# Side-chain substitutions in a minibinder against Csx16

The target was the CRISPR-associated protein Csx16 from Methanothermobacter, or possibly one domain of it.

Target sequence: MCFWVCWWCLNLSYIVRRNNSIRGDFMCNEMDNGRIYIITRHQSTVHWILAKLNGKGLDRDVFVTGHLSNEMMLRMRKGDIVYGILPIHLIRRLLRKGVEYFHVVLPHVPYELRGKELTLKQVKEFGGQIWKIDDIKCFKV

Starting binder sequence: SRREAERLLEQIEKSEDVVRVKDLIKDLARVLERMPDKEAERIALRAMRILARKAKEGGMYYFRNQ

Predicted structure:
């Protein structure tokens, strides 16, 4: 928590313009990599996902939020990557936009632990899985 | 100007869009560069408190993975 908050604060600590203050815009243009979105309210899940990224997310902006807004959906584009537990209709929208979607599967959690924040170790012990969802076929009835 | 910085702070506090918050922080930093150092520092500290609250209460934050 403090590490990520400090990263935002580093951008604000610049009272004096840095020699390469535009560096972010310049480097962002050179790095035509998609953004990573992690959509969950559970920090243990965020840390677990980050550990599984293992270099795949290098030089990518990573956005974490517990709530997926409609404005965020509109900004997502081809090449972006989403991790979460989204409703089917939102996953379908992402896939149609060319966004890669990875579904977080949290298998059976013991009854006494339901509703509680799990540790990273517990997520692994309870068989946490990530499924890449490539296609969803839906028909209204 | 100070009025512009205060407006940006209000927008940051109200926003539930982490990407917009990132862009607003960039805009705020640009405005603060044109202000007296002590005033800019006070506003930056206020913004940092807002961001800490968003991270703690909303699970909302951003970083560049390297």
């Amino acid at each position: 928590m403090c590490f990520w908050v400090c990263w935002w604060c580093l951008n604000l600590s610049y009272i004096v313009r840095r020699n390469n203050s535009i560096r972010g815009d310049f480097m962002c243009n050179e790095m035509d990599n998609g953004r990573i979105y992690i959509i969950t309210r559970h920090q243990s899940t965020v840390h677990w996902i980050l550990a599984k990224l293992n270099g795949k997310g290098l030089d990518r902006d990573v956005f974490v939020t517990g709530h997926l807004s409609n404005e965020m959906m509109l900004r997502m584009r081809k090449g972006d990557i989403v991790y979460g537990i989204l409703p089917i209709h939102l996953i379908r929208r992402l896939l149609r936009k060319g966004v890669e979607y990875f579904h977080v599967v949290l298998p059976h959690v013991p009854y006494e632990l339901r509703g509680k924040e799990l540790t990273l170790k517990q997520v692994k012990e309870f068989g946490g899985q990530i499924w890449k969802i490539d296609d969803i076929k839906c028909f209204k009835v | 100007s100070r009025r512009e910085a205060e407006r940006l702070l209000e927008q940051i506090e109200k926003s539930e869009d982490v990407v917009r918050v990132k862009d607003l922080i960039k805009d705020l930093a640009r405005v603060l560069e044109r202000m007296p150092d002590k005033e800019a520092e006070r506003i930056a500290l206020r913004a940092m408190r807002i961001l800490a609250r968003k991270a703690k209460e909303g699970g909302m934050y951003y970083f560049r993975n390297q």

All structures and outcomes below were predicted by computation, not measured, and real binding may differ.

## The binder's second helix and C-terminal strand

Step 1 changed binder Arg20 to Glu and Asn65 to His. Arg20, in the second helix, only grazed target Arg75, while Asn65, in the tail, hydrogen-bonded to the backbone of target Gly57, Asp59 and Arg60. The pair was predicted to be neutral, so the parent sequence, the best design so far, stayed unchanged. His65 lost the Gly57 contacts but kept the other two bonds, probably because they ran between backbones and needed no particular side chain.

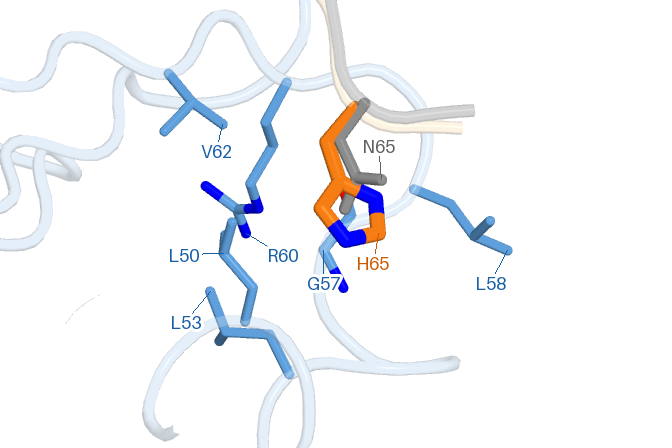
Binder Asn65 to His near target Gly57, Leu58 and Arg60, with the old side chain gray, the new one orange and target residues blue. Here and below, any dashes link polar atoms that lie close in one sampled model; the text goes by what most predictions agree on, which may be fewer bonds.

Step 2 combined Val18 to Leu with Met60 to Ser. Binder Val18 sat against target Trp8, Phe63 and Met72, and Met60, in the loop before the strand, brushed target Trp8, Val64 and Thr65. The calculation strongly disfavored the variant and could not place it reliably. The larger leucine may have crowded a snug hydrophobic site, though either substitution could have been responsible.

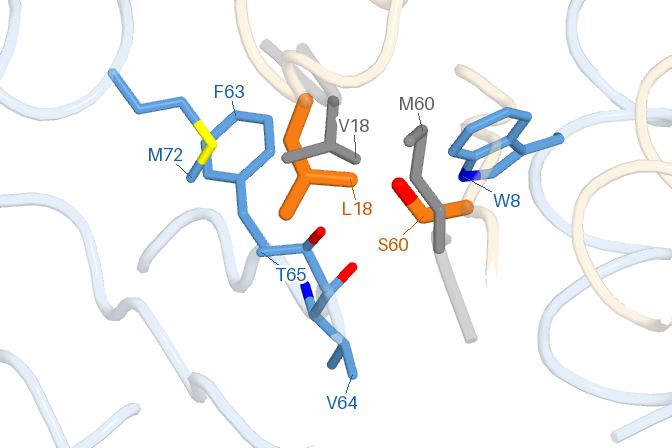
Val18 to Leu and Met60 to Ser, overlaid on the parent's pose beside target Trp8, Phe63 and Met72.

In step 3, Arg20 to Gln and Glu33 to Arg altered two second-helix residues with only faint contacts, the former with target Arg75 and the latter with target Tyr14 and Ile15. Predicted binding was about the same. Arg33 rested on target Ile15 and made a backbone hydrogen bond with target Arg18, but binder Asn65 lost two hydrogen bonds, so gains and losses may have cancelled.

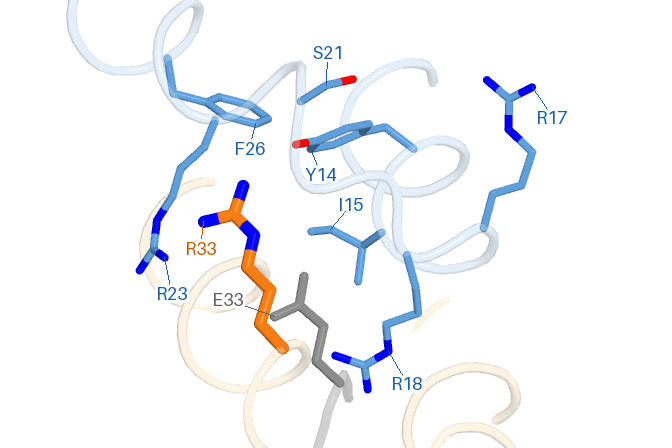
Glu33 to Arg, with target Tyr14, Ile15 and Arg18.

Step 4 paired Glu16 to Asp with Arg64 to Lys. Binder Glu16 had no steady partner, whereas Arg64 formed a salt bridge with target Asp61 and a hydrogen bond to the target's Asp59 backbone. The combination was predicted to be neutral. Lys64 lost both interactions but still lay against target Asp59 and Arg60, suggesting that they were dispensable or offset by small gains elsewhere.

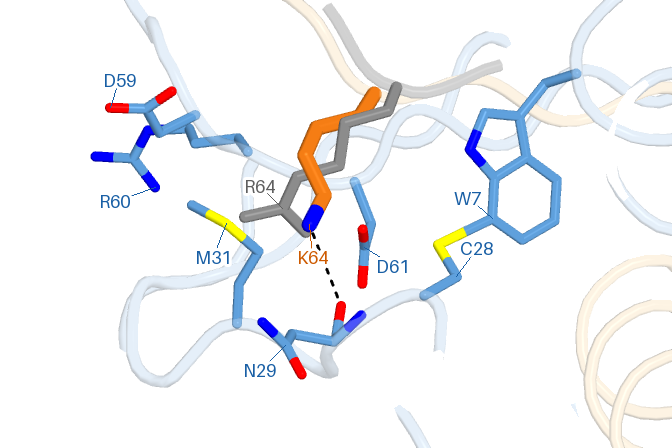
Arg64 to Lys, with target Asp59, Arg60 and Asp61.

Step 5 introduced Tyr61 to Ile and Arg64 to Glu. Binder Tyr61, in the strand, lay against target Val64, paired with its backbone and hydrogen-bonded to target Gln43, while Arg64 bridged to target Asp61. This was a far poorer predicted binder, with no dependable bound structure. Losing the aromatic ring or placing a carboxylate near two target aspartates could each explain it.

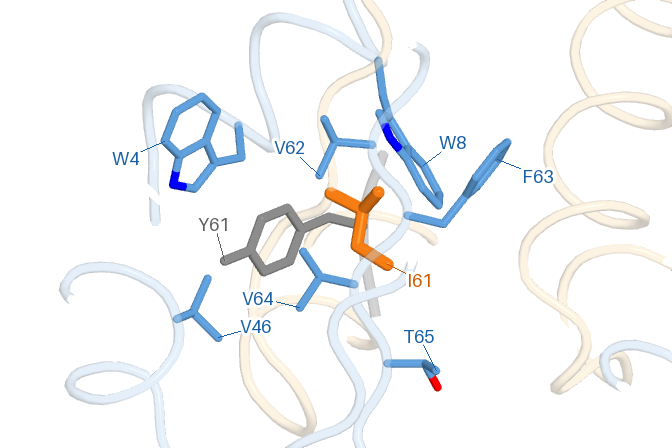
Tyr61 to Ile, overlaid on the parent's pose near target Trp4, Val46 and Val64.

Step 6 changed Ala52 to Thr and Tyr61 to Glu. Binder Ala52, in the third helix, had no lasting target contact, while Tyr61 met target Gln43 and Val64. The pair was predicted to be strongly deleterious, and the binder's position became uncertain. Glutamate was probably a poor match for the nonpolar surface around Val64, although threonine might also have disturbed the helix.

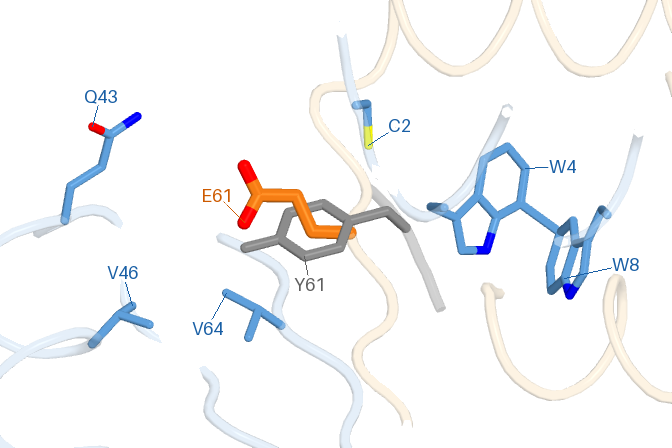
Tyr61 to Glu, with target Trp4, Gln43 and Val64.

## The helical face and its edges

Step 7 made two substitutions in the binder's third helix, Asp37 to Glu and Glu41 to Lys. Asp37 had no regular partner, and Glu41 skimmed target Ile15. The variant was predicted to bind more tightly and became the parent sequence. Glu37 reached target Arg18 and Lys41 lay against target Val16, while binder Glu33 and Met35 gained contacts nearby. Longer side chains may have helped cover this edge, since even a charged residue can pack through its methylene groups.

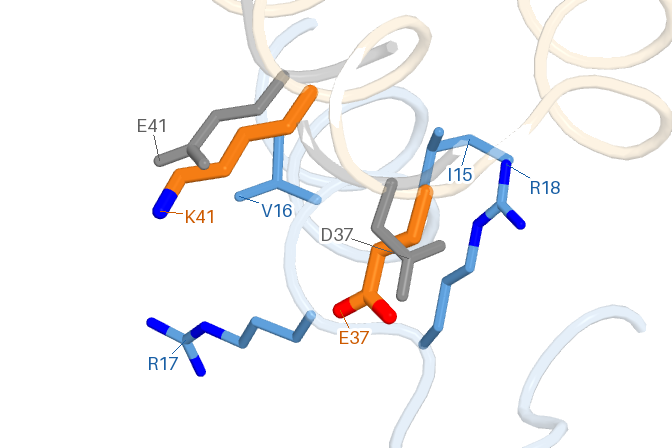
Asp37 to Glu and Glu41 to Lys, with target Ile15, Val16 and Arg18.

Step 8 tested Val18 to Thr with Ala29 to Gly. Binder Val18 was nestled among target Trp8, Phe63, Thr65 and Met72, and Ala29 lightly touched target Asn11 and Ile15. The pair was heavily disfavored by the calculation, which gave no trustworthy complex. Threonine resembles valine in shape, so its hydroxyl may have been costly to bury, while glycine may have loosened the helix.

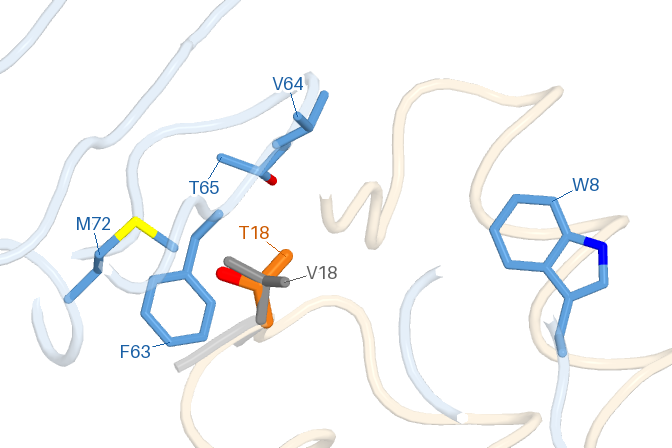
Val18 to Thr, with target Trp8, Phe63, Thr65 and Met72.

Step 9 brought in Asp17 to Glu and Ala55 to Val. Binder Asp17 formed a salt bridge with target Arg75, touched target Met72 and lay near the like-charged target Glu71. Ala55 grazed target Val5. The variant was predicted to bind more weakly. Glu17 lost the bridge yet stayed near Glu71, and although binder Asp23 picked up Arg75, binder Val18, Tyr61 and Asn65 each lost a contact. The shorter acid may have fitted better, but Val55, now brushing target Trp8, could have contributed.

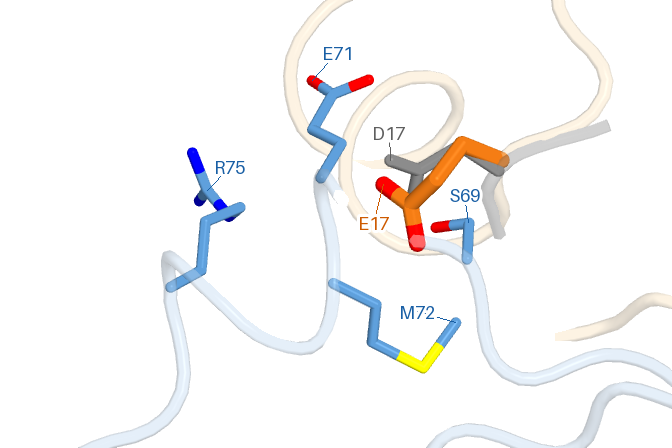
Asp17 to Glu, with target Glu71, Met72 and Arg75.

Step 10 was a single substitution, Lys26 to Val, at a second-helix position that leaned on target Met27. It was predicted to be beneficial and was carried forward. Val26 itself had no steady target contact, but binder Gly58 gained a backbone hydrogen bond with target Gly66, while a few contacts around target Ser13, Ile15 and Arg18 disappeared. Local contacts did not explain the gain, and the binder may have settled differently.

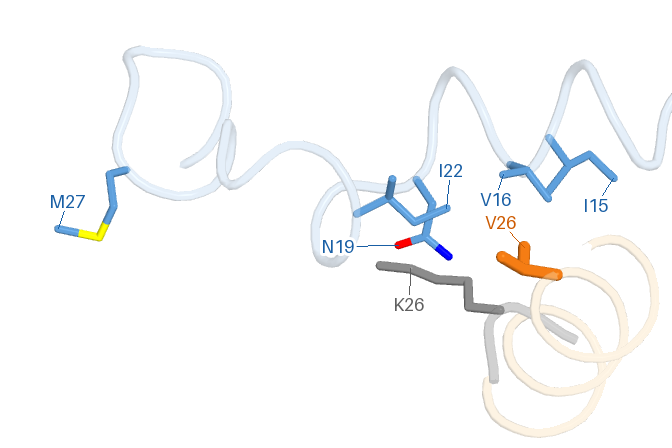
Lys26 to Val, with target Ile22 and Met27.

## The strand and the loop leading into it

Step 11 changed Met60 to Phe, replacing a loop residue in glancing contact with target Trp8, Val64 and Thr65. The result was a poorer predicted binder. Phe60 pressed against Trp8 and binder Gly59 gained a backbone hydrogen bond with target Gly66, so the contacts did not account for the decline. Added contacts alone were no guarantee of a better design.

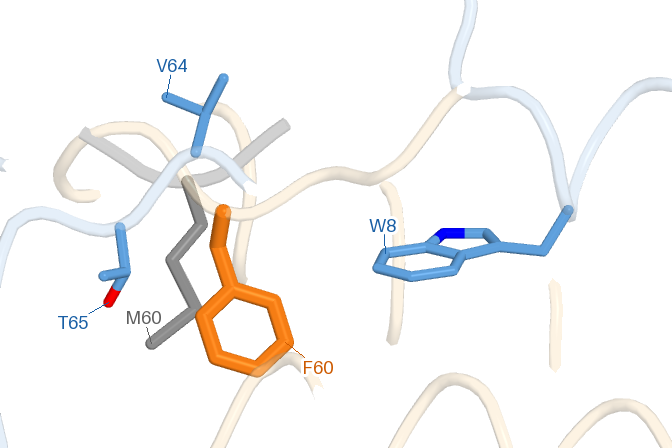
Met60 to Phe, with target Trp8, Val64 and Thr65.

Step 12 altered neighboring strand residues, Tyr62 to Ile and Phe63 to Tyr. Binder Tyr62 touched target Trp7, Trp8, Asp61 and Phe63 and hydrogen-bonded to Asp61, while the binder's own Phe63 rested on target Leu50 and Val62. The calculation favored the pair, which entered the parent sequence. Ile62 kept the same packing partners without the hydrogen bond. Tyr63 also reached target Leu58 and hydrogen-bonded to target Asn54, and binder Lys22 formed a salt bridge with Asp61. The new hydroxyl plausibly helped by adding a polar contact while preserving ring packing, but neither substitution was tested alone.

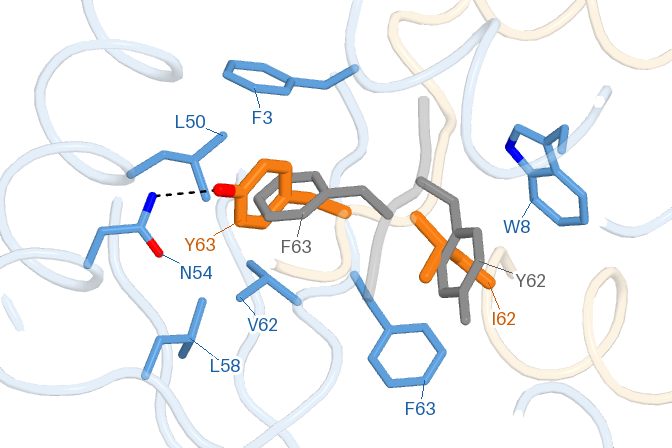
Tyr62 to Ile and Phe63 to Tyr, with target Trp8, Leu50, Asn54 and Leu58.

Step 13 combined Tyr61 to Ser with Ile62 to Phe. Binder Tyr61 now lay against target Trp4 and Val64, and Ile62 against target Trp7, Trp8, Asp61 and Phe63. The variant was predicted to bind far more weakly and had no well-defined placement. Position 62 had accommodated a ring before, so the loss of Tyr61 seemed the likelier cause, consistent with steps 5 and 6.

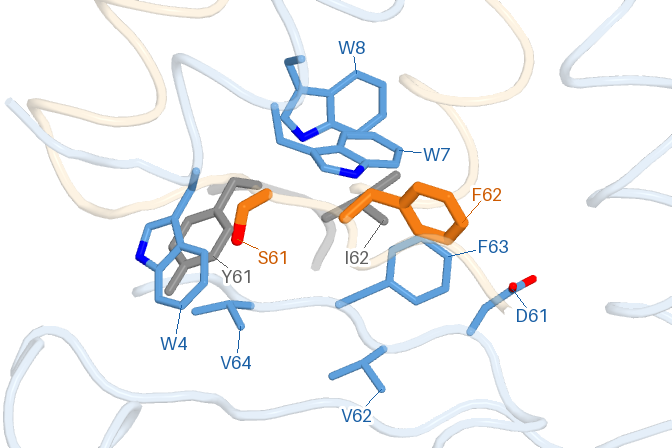
Tyr61 to Ser and Ile62 to Phe, with target Trp4, Trp7, Trp8 and Val64.

## Hydrophobic contacts and the surrounding rim

Step 14 introduced Val19 to Glu and Val26 to Trp. Binder Val19 contacted target Arg35, Tyr37, Phe63 and Arg75, and Val26 had come to rest on target Phe26. The pair was predicted to be highly deleterious, leaving no reliable contacts to inspect. Despite the nearby arginines, glutamate may have been ill suited to lying against two aromatic rings, or tryptophan may have been too bulky.

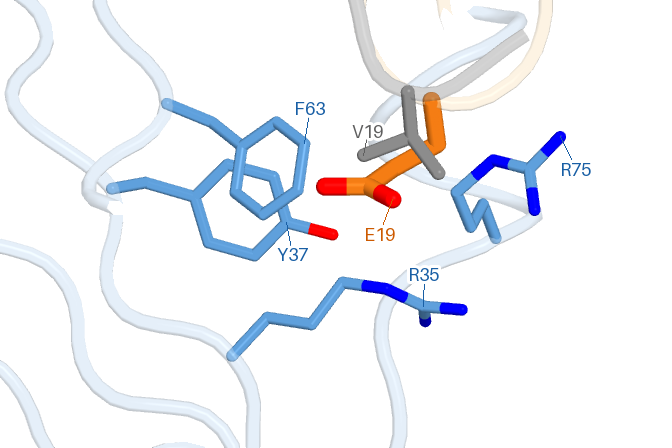
Val19 to Glu, overlaid on the parent's pose among target Arg35, Tyr37, Phe63 and Arg75.

Step 15 paired Glu33 to Leu with Ile62 to Val. Binder Glu33 made a backbone hydrogen bond with target Arg18, and Ile62 sat against target Trp7, Trp8, Asp61 and Phe63. The calculation neither favored nor disfavored the variant. Leu33 met target Ile15, and Val62 kept every partner but Trp7, suggesting that a slightly smaller hydrophobic side chain sufficed.

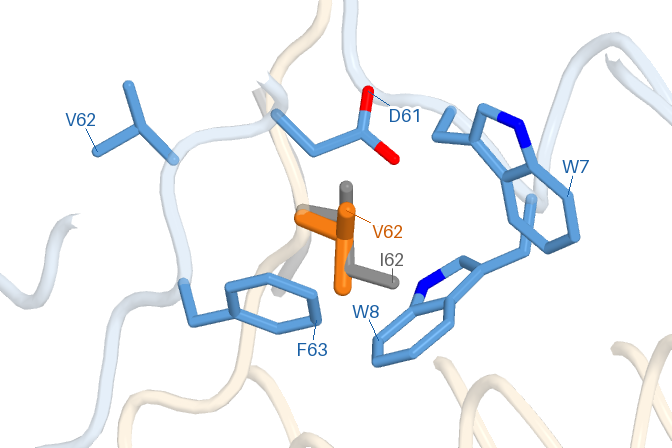
Ile62 to Val, with target Trp7, Trp8, Asp61 and Phe63.

In step 16, Met60 to Ala shortened the loop side chain that skirted target Trp8, Val64 and Thr65. This was predicted to be deleterious. Ala60 sat against Thr65, and binder Met48 lost its contact with target Ser13. Since both phenylalanine and alanine fared worse, methionine's combination of length and flexibility may have mattered more than its light contacts implied.

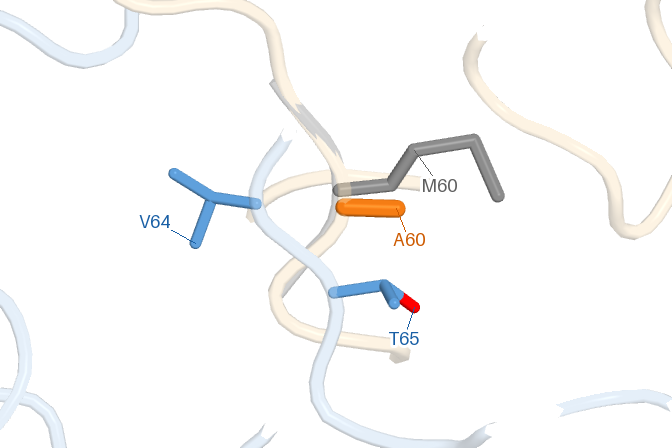
Met60 to Ala, with target Val64 and Thr65.

Step 17 tested Glu16 to Asp alone, at a loop position that now made backbone hydrogen bonds with target Ser69 and Glu71. It was predicted to be neutral and was not kept. Asp16 retained only the Ser69 bond, and as in step 4, the length of this acid appeared unimportant.

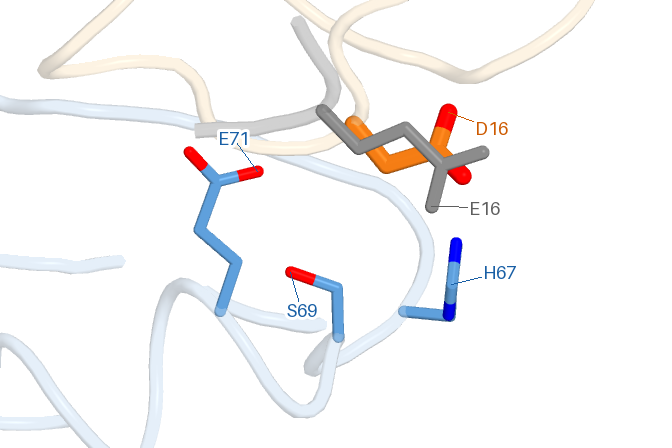
Glu16 to Asp, with target His67, Ser69 and Glu71.

Step 18 changed Ser15 to Tyr and Leu32 to Asp. Both binder residues had only marginal contacts, Ser15 with target Glu71 and Leu32 with target Val16 and Arg18. The variant was a much poorer predicted binder and could not be positioned with confidence. Such faint contacts did not explain this. Aspartate may have disrupted the binder's own helical packing, or tyrosine may have crowded the loop.

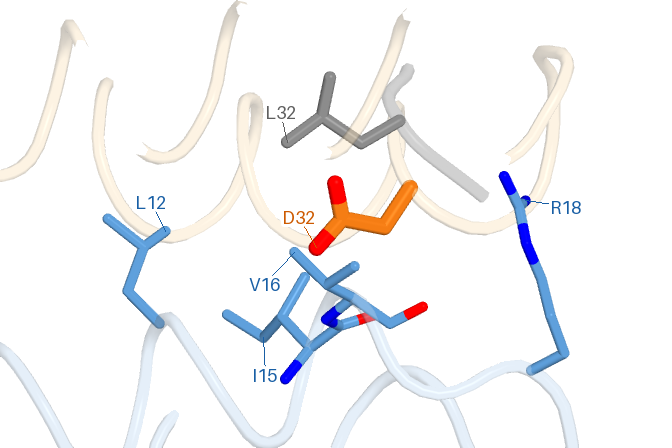
Leu32 to Asp, overlaid on the parent's pose near target Leu12, Ile15, Val16 and Arg18.

Step 19, Glu37 to Asp, restored the starting residue at a position that by now only brushed target Arg18. Predicted binding was essentially unchanged, and the parent sequence kept Glu37. Asp37 made no steady contact, which hinted that Lys41 had mattered more in step 7, although the surrounding sequence had since changed.

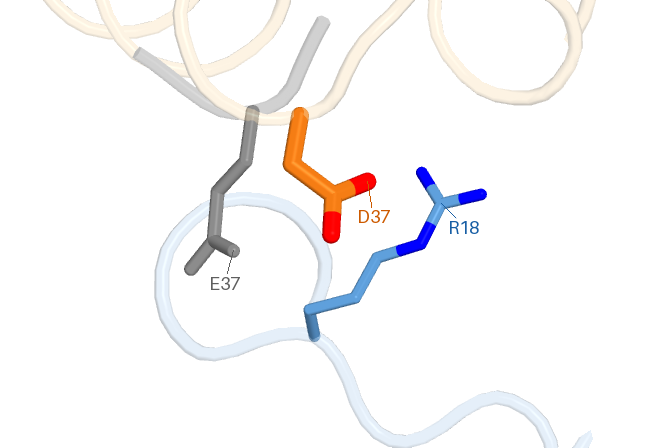
Glu37 to Asp, with target Arg18.

## The interface as a whole

The best design was the parent sequence established in step 12, a far better predicted binder than the start. It carried Lys26 to Val, Asp37 to Glu, Glu41 to Lys, Tyr62 to Ile and Phe63 to Tyr.

Final binder sequence: SRREAERLLEQIEKSEDVVRVKDLIVDLARVLERMPEKEAKRIALRAMRILARKAKEGGMYIYRNQ

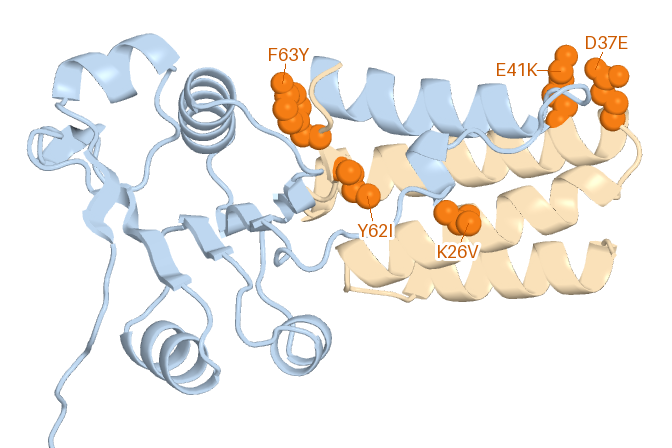
The whole final complex, with the target pale blue, the binder pale orange and side chains that differ from the start as orange spheres.

The predictions favored a binder strand paired with the backbone of target Val62 and Val64, carrying tyrosine at 61, isoleucine or valine at 62, and tyrosine at 63 within reach of target Asn54. They also favored compact valines at binder positions 18 and 19 against target Phe63, aspartate at 17 facing target Arg75, and flexible methionine at 60. Toward the edge, valine was preferred to lysine at binder position 26, and lysine probably helped at 41, while positions 16, 20, 33, 37 and 65 tolerated the alternatives tried.

The calculation disfavored variants that removed the ring at binder position 61, enlarged Val18 or made it polar, or placed an acid at 19, 32 or 64. Each of those changes came with a second substitution, so they stood as likely things to avoid, with the most consistent evidence at Tyr61 and Val18.